Student: The target is a bacterial DUF2203 family protein, possibly a single domain of it: MPRRHFTPKQANRTLPLVRRIAADILAAGDELRSLGETPPAESVQALRQRIRDLMDELESIGCSWRDWDFETGLVDFPARIDGRPVLLCWRSDEETITWYHTPEGGYAARRPIPADLL

The starting design is a nanobody: QVQLVESGGGLVQAGGSLRLSCAASGRTHLINSMGWFRQAQGKEREFVATIIFLVNNTYYTNSVKGRFTISRDDATNTVYLQMNSLKPEDTAIYYCAADGRLSLRPSTDPEEYDYWGQGTQVTVSS

Folding the sequences together gives this model.
């Protein structure tokens, strides 16, 4: 059932919240990778659960985590441009959301959002 | 250190079912995914199925989709492969494998898995 669609302006208005969630996901991933050879099982389980909860929070807002390796943070926002479904694409080192791509094309094929829509 | 032990292999007639188990011991909380590979006589080891622990997502090679189901029991650190509608071409040694890298991407490359079981033979007769 889905499906919230964003305009680019709506997505950018949500970005302060999304940025914080993305930063928390990356921090939890960094913490997992930094655990020593014999970490407490409880600590590993808690960090995994925190990442799951944060990813679920993004979904409840209507957007999705797309950084499969938990390195830079990549979030897609469902949208329409010229009546066609697209994904607005934000990488966590970018100040605002200014890129989009087709679902089929992915991150590598992202294009600038037309300025009149920002 | 992680140790993996497979069980449940054997001889079964075509159309039958088997359930493989892979019990993990040692530092099992460091495992982020577990999967199954198989190797038929004279062939390369090939990917069968994997489960990503962080999100409980499952992935299968095309030839087993709809027939095999991978599942996990966190309480016993055991992963299962339920194999239904078995065919003679499913005959192989089945290996359990585990990977500690933090990723949501399924790995189908055996070289990306750090821990391996000794294998269990599955033979499907016609």
């Amino acid at each position: 059932m889905p499906r919230r669609h964003f305009t680019p302006k709506q997505a950018n208005r949500t970005l302060p919240l999304v940025r914080r969630i993305a930063a928390d996901i990356l921090a939890a991933g960094d913490e997992l990778r930094s655990l020593g050879e014999t970490p407490p099982a409880e600590s590993v389980q808690a960090l995994r659960q925190r990442i799951r909860d944060l990813m679920d929070e993004l979904e409840s807002i209507g957007c999705s985590w797309r950084d499969w390796d938990f390195e830079t943070g990549l979030v897609d926002f469902p949208a329409r441009i010229d009546g066609r479904p697209v994904l607005l694409c934000w990488r966590s080192d970018e100040e605002t959301i200014t890129w989009y791509h087709t679902p089929e094309g992915g991150y590598a094929a992202r294009r600038p959002i037309p300025a009149d829509l920002l | 250190q992680v140790q993996l032990v497979e069980s449940g292999g054997g001889l079964v007639q075509a159309g039958g079912s088997l359930r493989l188990s892979c019990a993990a011991s040692g530092r099992t909380h460091l495992i982020n995914s577990m999967g199954w590979f198989r190797q038929a006589q004279g062939k390369e080891r090939e990917f069968v199925a994997t489960i990503i622990f962080l999100v409980n997502n499952t992935y299968y090679t095309n030839s087993v989709k709809g027939r095999f189901t991978i599942s996990r029991d966190d309480a016993t650190n055991t992963v299962y492969l339920q194999m239904n509608s078995l065919k003679p071409e499913d005959t192989a040694i089945y290996y359990c494998a585990a990977d500690g890298r933090l990723s949501l991407r399924p790995s189908t490359d055996p070289e990306e898995y750090d821990y391996w079981g000794q294998g269990t033979q599955v033979t499907v007769s016609s």

How does it sit?

Tutor: Every structure and outcome here is computed, and nothing is measured. Numbering runs sequentially along each chain.

In CDR1, Arg27, His29 and Leu30 lie along the target's Glu37 to Pro39 loop, while Ile31 and Asn32 hydrogen-bond to its Arg48. Leu54 of CDR2 rests against the target's Arg48, Ile51 and Phe70. In CDR3, Leu102 touches the target's Gly29, Leu32 and Phe70, and Ser103, Leu104 and Arg105 line its Trp68 to Phe70 loop. This design is our first running best.

Student: Rate Leu54Tyr with Arg105Lys: helps, hurts, or neutral?

Tutor: It is predicted to hurt badly. The mutant has no reliable placement, so its contacts are unknown. Tyrosine may be too bulky for leucine's spot, and lysine may imperfectly copy arginine's salt bridge to the target's Asp69.

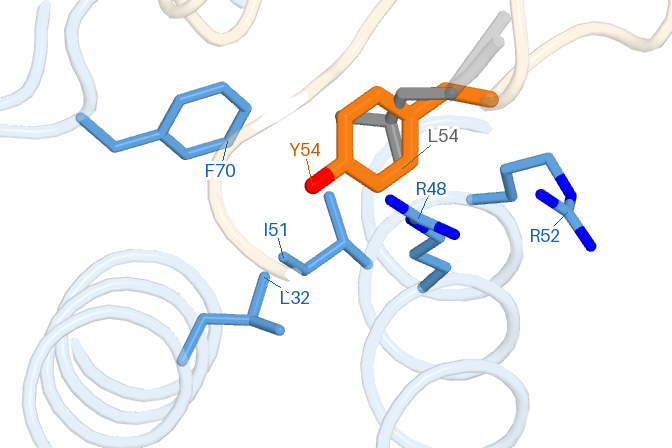
Leu54Tyr near Arg48, Ile51 and Phe70, with the old side chain gray, the new one orange and target residues blue. Throughout, dashed lines are the polar contacts of just the one model drawn; the text counts only contacts that most of the models share.

Student: Claim: His29Trp with Asn32Asp binds better than the running best. Agree or disagree?

Tutor: Disagree; predicted binding is far worse, with no dependable pose. His29 hydrogen-bonds to the backbone of the target's Pro39, which a larger ring may not manage. Aspartate could in principle pair with the target's Arg48, but the mutant shows no benefit.

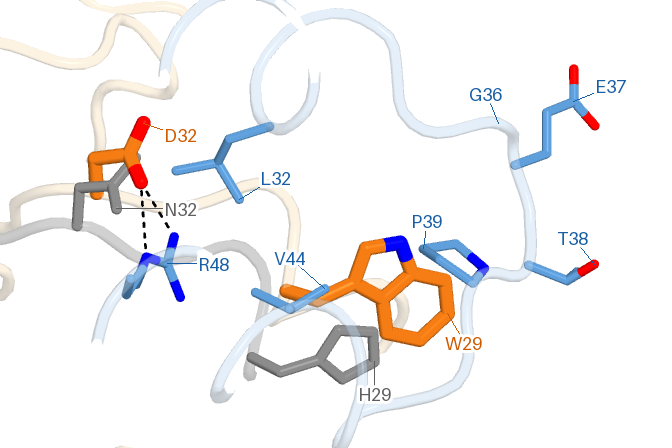
His29Trp and Asn32Asp near the target's Pro39, Val44 and Arg48.

Student: With Leu54Tyr and Ser103Asn, would the complex be more or less stable?

Tutor: Much less stable in the model, and the pose is uncertain. Ser103 hydrogen-bonds to the target's Asp69 and Trp68 backbone, an arrangement that may need a short side chain. Tyr54 recurs, but again with a partner, so I can't separate their effects.

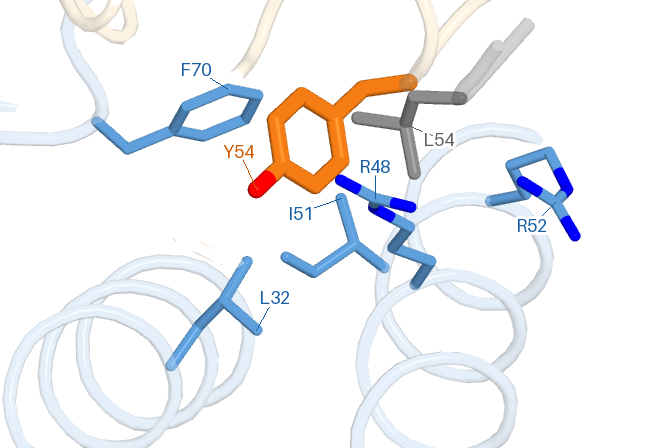
Leu54Tyr beside the target's Arg48, Ile51, Arg52 and Phe70.

Student: How would you rate Ile31Val with Leu104Phe?

Tutor: It is expected to hurt, and no clear pose emerges. Ile31 binds the target's Arg48 through its backbone, which valine could also do. Leu104 nestles against the target's Trp68 and Phe70, where a rigid ring may fit poorly.

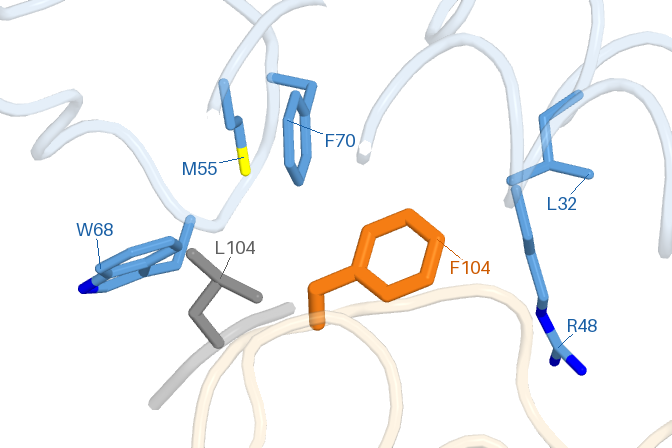
Leu104Phe near the target's Met55, Trp68 and Phe70.

Student: Suppose I claim Leu30Thr with Leu104Ser is a better binder.

Tutor: I disagree; it is modelled to bind worse, without a settled position. Leu30 covers the target's Pro39, and Leu104 its Trp68 and Phe70. Smaller, polar side chains probably bury those greasy surfaces less well.

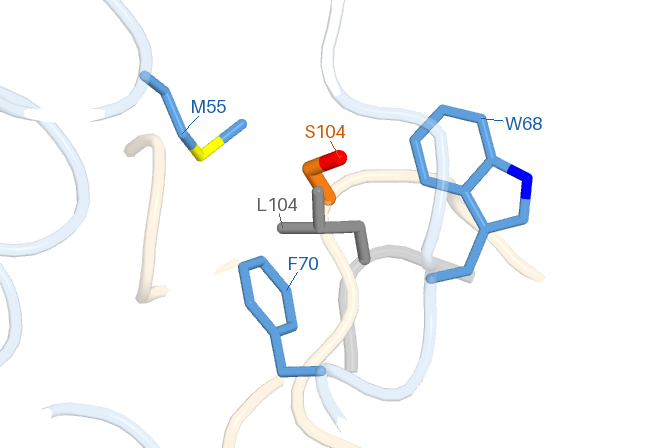
Leu104Ser near the target's Met55, Trp68 and Phe70.

Student: What would Asn32Lys and Leu54Phe do to the complex's stability?

Tutor: Lower it, by prediction, and the placement is unreliable. Lysine puts a positive charge where Asn32 hydrogen-bonds to the target's positive Arg48. Phenylalanine keeps position 54 hydrophobic, but may be the wrong shape.

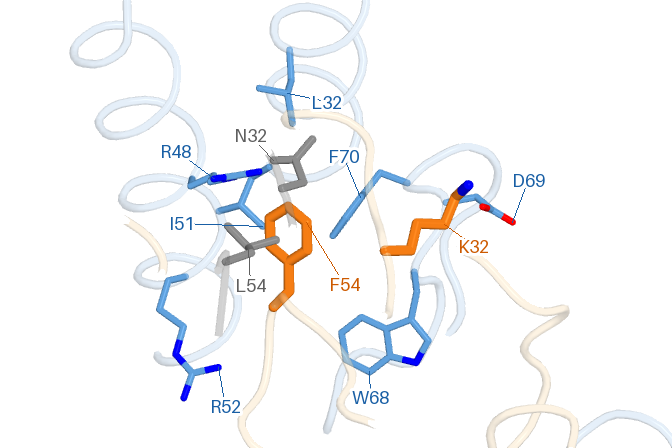
Leu54Phe and Asn32Lys near the target's Arg48, Ile51 and Phe70.

Student: Does Leu54Asn with Arg105Leu help, hurt, or do neither?

Tutor: The computed result is a large loss, with no trustworthy pose. Asparagine is polar where Leu54 meets the target's hydrophobic Ile51 and Phe70, and leucine cannot form a salt bridge to its Asp69. Either could matter.

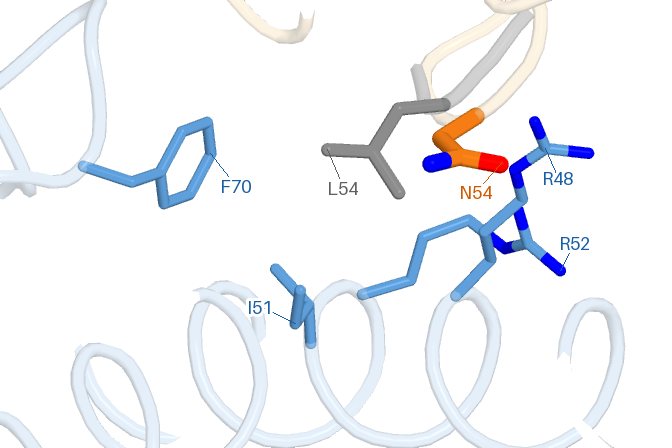
Leu54Asn laid onto the earlier design's pose, near the target's Arg48, Ile51 and Phe70.

Student: Arg101Gly with Asp109Asn beats the running best. Agree or disagree?

Tutor: Disagree; predicted binding is weaker and the pose doubtful. Neither original residue steadily touches the target, so contacts don't explain this. They may help hold CDR3 in shape.

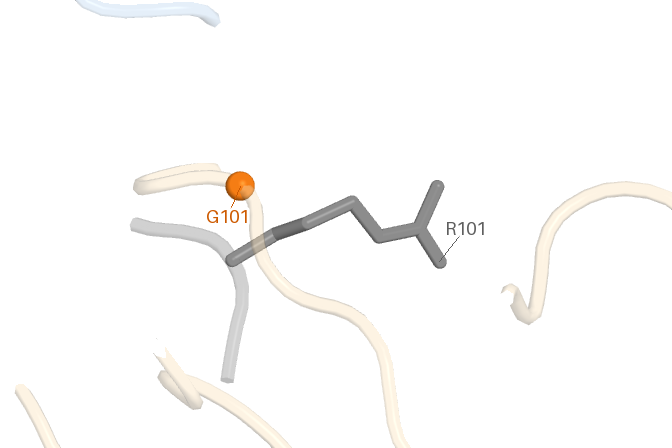
Arg101Gly, with no target residue close enough to draw.

Student: If Asn32Glu and Leu54Gln went in, would the complex be more or less stable?

Tutor: Far less stable, as modelled, with no convincing placement. Glutamate offers the target's Arg48 an opposite charge, but is longer than asparagine and may be misaligned. Glutamine replaces leucine's hydrophobic tip with an amide, which probably suits the target's Ile51 and Phe70 poorly.

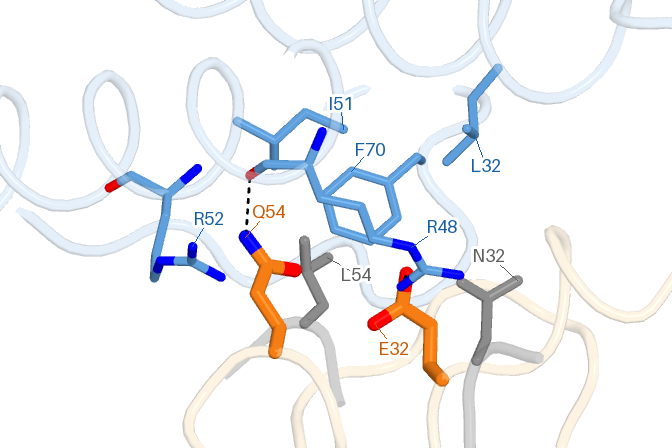
Leu54Gln and Asn32Glu near the target's Arg48, Ile51 and Phe70.

Student: What is your rating for Leu30Ile with Leu104Phe?

Tutor: It hurts in the prediction, and the pose is unresolved. Both mutants carrying Phe104 lose despite conservative partner changes. That suggests a poor fit against the target's Trp68 and Phe70, though isoleucine could also sit differently on its Pro39.

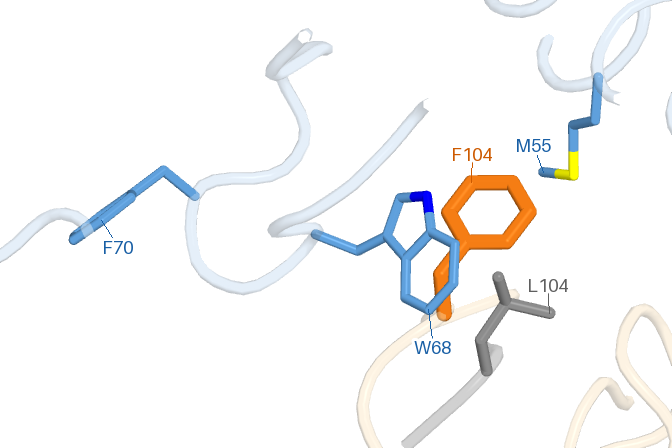
Leu104Phe beside the target's Trp68, Phe70 and Met55.

Student: Claim: His29Val with Met34Val is a better binder. Do you agree?

Tutor: Agree, it is predicted to bind better. Position 29 gives up its hydrogen bond and packing with the target's Pro39. Valine instead lies against the target's Ala41 and Val44, and its backbone hydrogen-bonds to Arg48. The binder's Arg27 picks up the bond to the Pro39 backbone, and its Leu102 reaches the target's Ile51.

A compact hydrophobic side chain plausibly suits that nonpolar helix surface. Position 34 has no steady target contact before or after, but could contribute indirectly. Both changes join the running best.

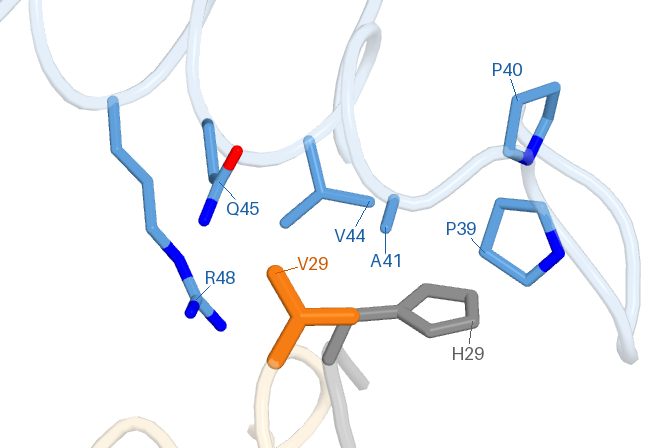
His29Val near the target's Pro39, Ala41, Val44 and Arg48.

Student: Would adding Ser103Tyr and Arg105Asn make the complex more or less stable?

Tutor: Much less stable, computationally, with no firm pose. Both original residues engage the target's Asp69. Tyrosine's hydroxyl sits much farther out than serine's, and asparagine has no charge, so that grip probably suffers.

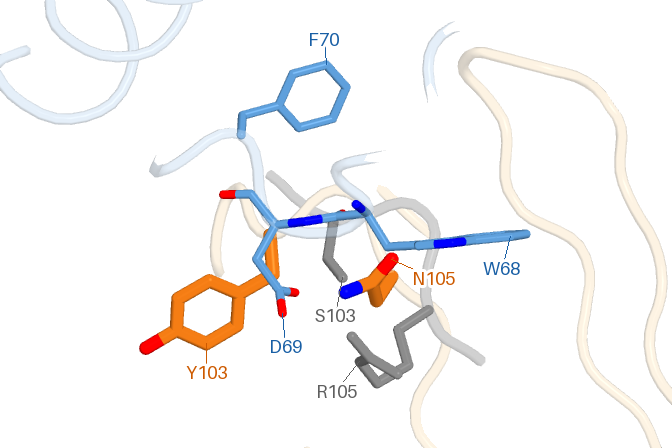
Ser103Tyr and Arg105Asn laid onto the earlier design's pose, near the target's Trp68, Asp69 and Phe70.

Student: Rate Ile31Leu with Leu104Ile.

Tutor: It is predicted to help, and both changes are carried forward. Leu31 keeps the backbone bond to the target's Arg48. Ile104 keeps the backbone-to-backbone bond with the target's Trp68 and still rests on Trp68 and Phe70.

The differences lie elsewhere. The binder's Arg27 trades its bond to the target's Pro39 for a salt bridge with Glu37, Leu102 shifts from the target's Leu32 to Arg33, and Val29 loses its bond to the target's Arg48. The altered branching may reseat the loops, but neither change can take sole credit.

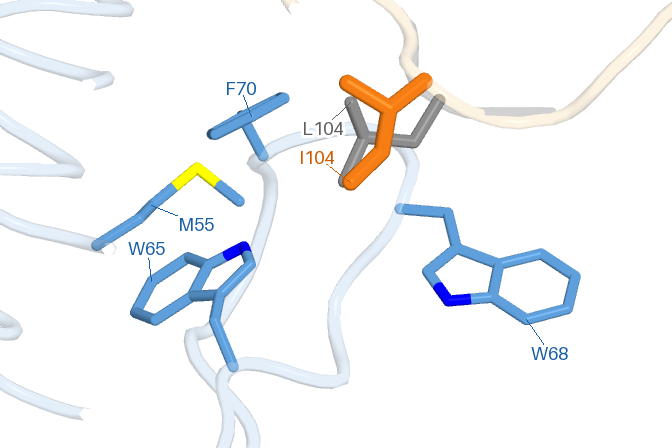
Leu104Ile near the target's Met55, Trp65, Trp68 and Phe70.

Student: Arg27Ile with Arg105Asn outbinds the running best. Agree or disagree?

Tutor: Disagree; it is expected to bind far worse. Ile27 still touches the target's Glu37 and Thr38, and Asn105 its Trp68, but the salt bridges to Glu37 and Asp69 are gone. Touching alone apparently cannot replace charge pairing, though the cost of each loss is unknown.

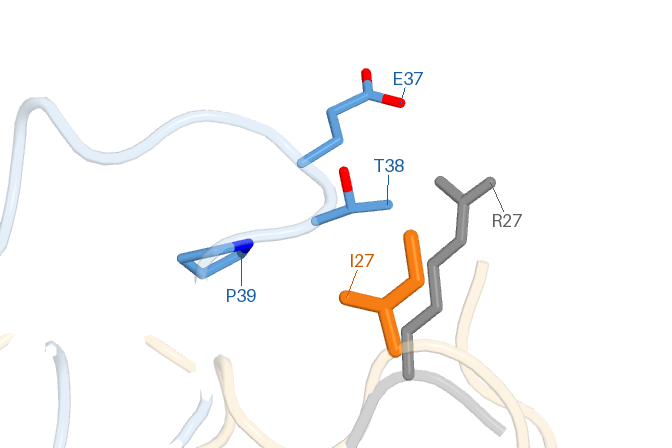
Arg27Ile beside the target's Glu37, Thr38 and Pro39.

Student: With Ser33Gln and Gly100Thr, is the complex more or less stable?

Tutor: More stable, by prediction, so both enter the running best. Neither position makes steady contact with the target before or after, so contacts offer no explanation. Replacing flexible glycine might steady CDR3, but that is a guess.

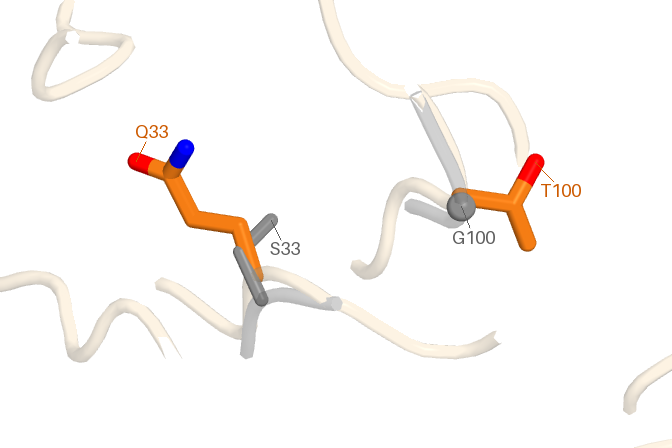
Ser33Gln and Gly100Thr, with no target residue close enough to draw.

Student: Ser103Tyr with Arg105Trp: helps, hurts, or neutral?

Tutor: It hurts greatly in the model. Tyr103 leans on the target's Trp68 and Asp69, and Trp105 on Trp68, but serine's hydrogen bonds and arginine's salt bridge vanish. Farther off, the binder's Arg27 leaves the target's Thr38, and its Leu30 loses a backbone bond to the target's Arg48. The rings seem to sacrifice polar pairing and disturb the wider fit.

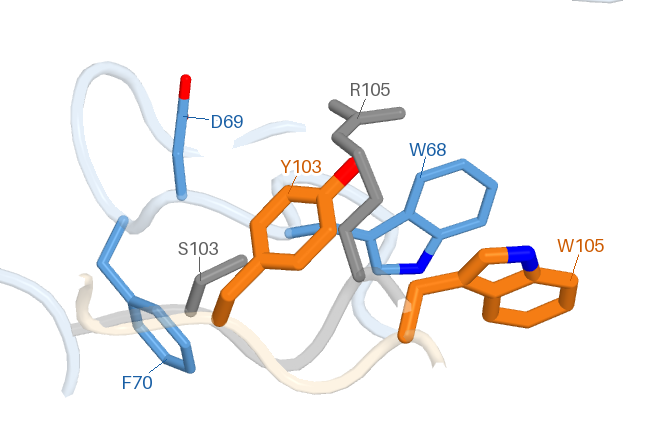
Ser103Tyr and Arg105Trp near the target's Trp68, Asp69 and Phe70.

Student: Claim: Leu102Val with Arg105Val binds better than the running best.

Tutor: Disagree; predicted binding is worse. Val102 keeps the target's Arg33 and gains Leu32, but loses Gly29 and Phe70, perhaps because it is too short. Val105 touches the target's Trp68 but cannot pair with Asp69.

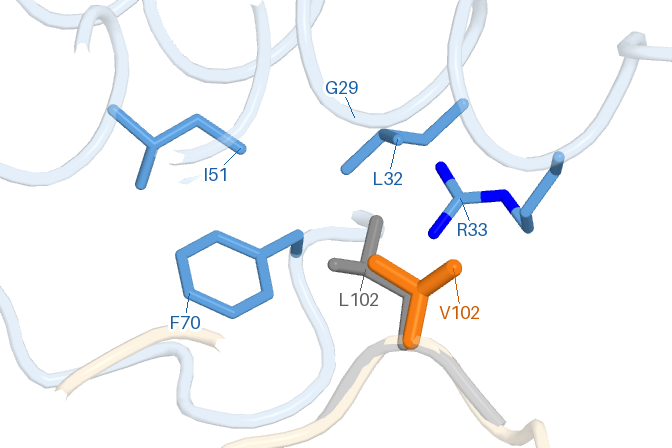
Leu102Val near the target's Gly29, Leu32, Arg33 and Phe70.

Student: Which design is best overall?

Tutor: The one carrying His29Val, Ile31Leu, Ser33Gln, Met34Val, Gly100Thr and Leu104Ile. It has a confidently modelled interface and is predicted to bind far better than the start.

Its sequence is: QVQLVESGGGLVQAGGSLRLSCAASGRTVLLNQVGWFRQAQGKEREFVATIIFLVNNTYYTNSVKGRFTISRDDATNTVYLQMNSLKPEDTAIYYCAADTRLSIRPSTDPEEYDYWGQGTQVTVSS

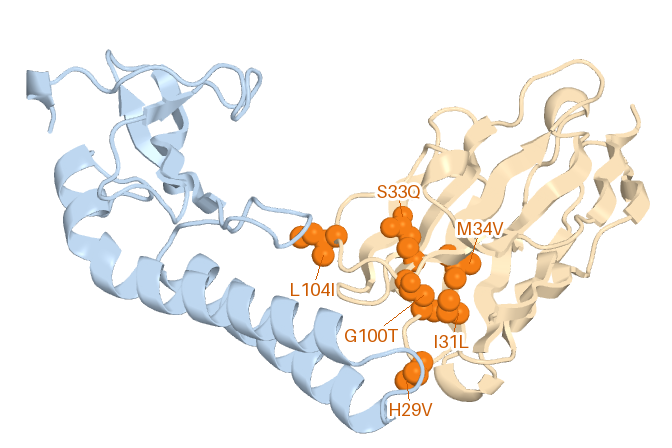
The whole final complex, with the target pale blue, the binder pale orange and side chains that differ from the start as orange spheres.

Student: So what does this target want from a binder?

Tutor: Every change comes paired, so preferences at single positions are inferences. The predictions favor aliphatic side chains on its nonpolar surfaces: Val29 and Leu30 against the target's Pro39 and Val44, and Leu54, Leu102 and Ile104 around its Phe70.

They favor positive charges facing its acidic loop residues, Arg27 for Glu37 and Arg105 for Asp69, with small, polar Ser103 also bonding to Asp69. Backbone hydrogen bonds complete the fit, from binder positions 30 and 31 to the target's Arg48, 54 to Arg52, and 104 to Trp68. Positions without steady contact, such as 33 and 100, can matter too.

They disfavor mutants with aromatic rings at 29, 54, 103, 104 or 105, polar side chains at 30, 54 or 104, a charge at 32, a shorter side chain at 102, or a replacement for either salt-bridging arginine.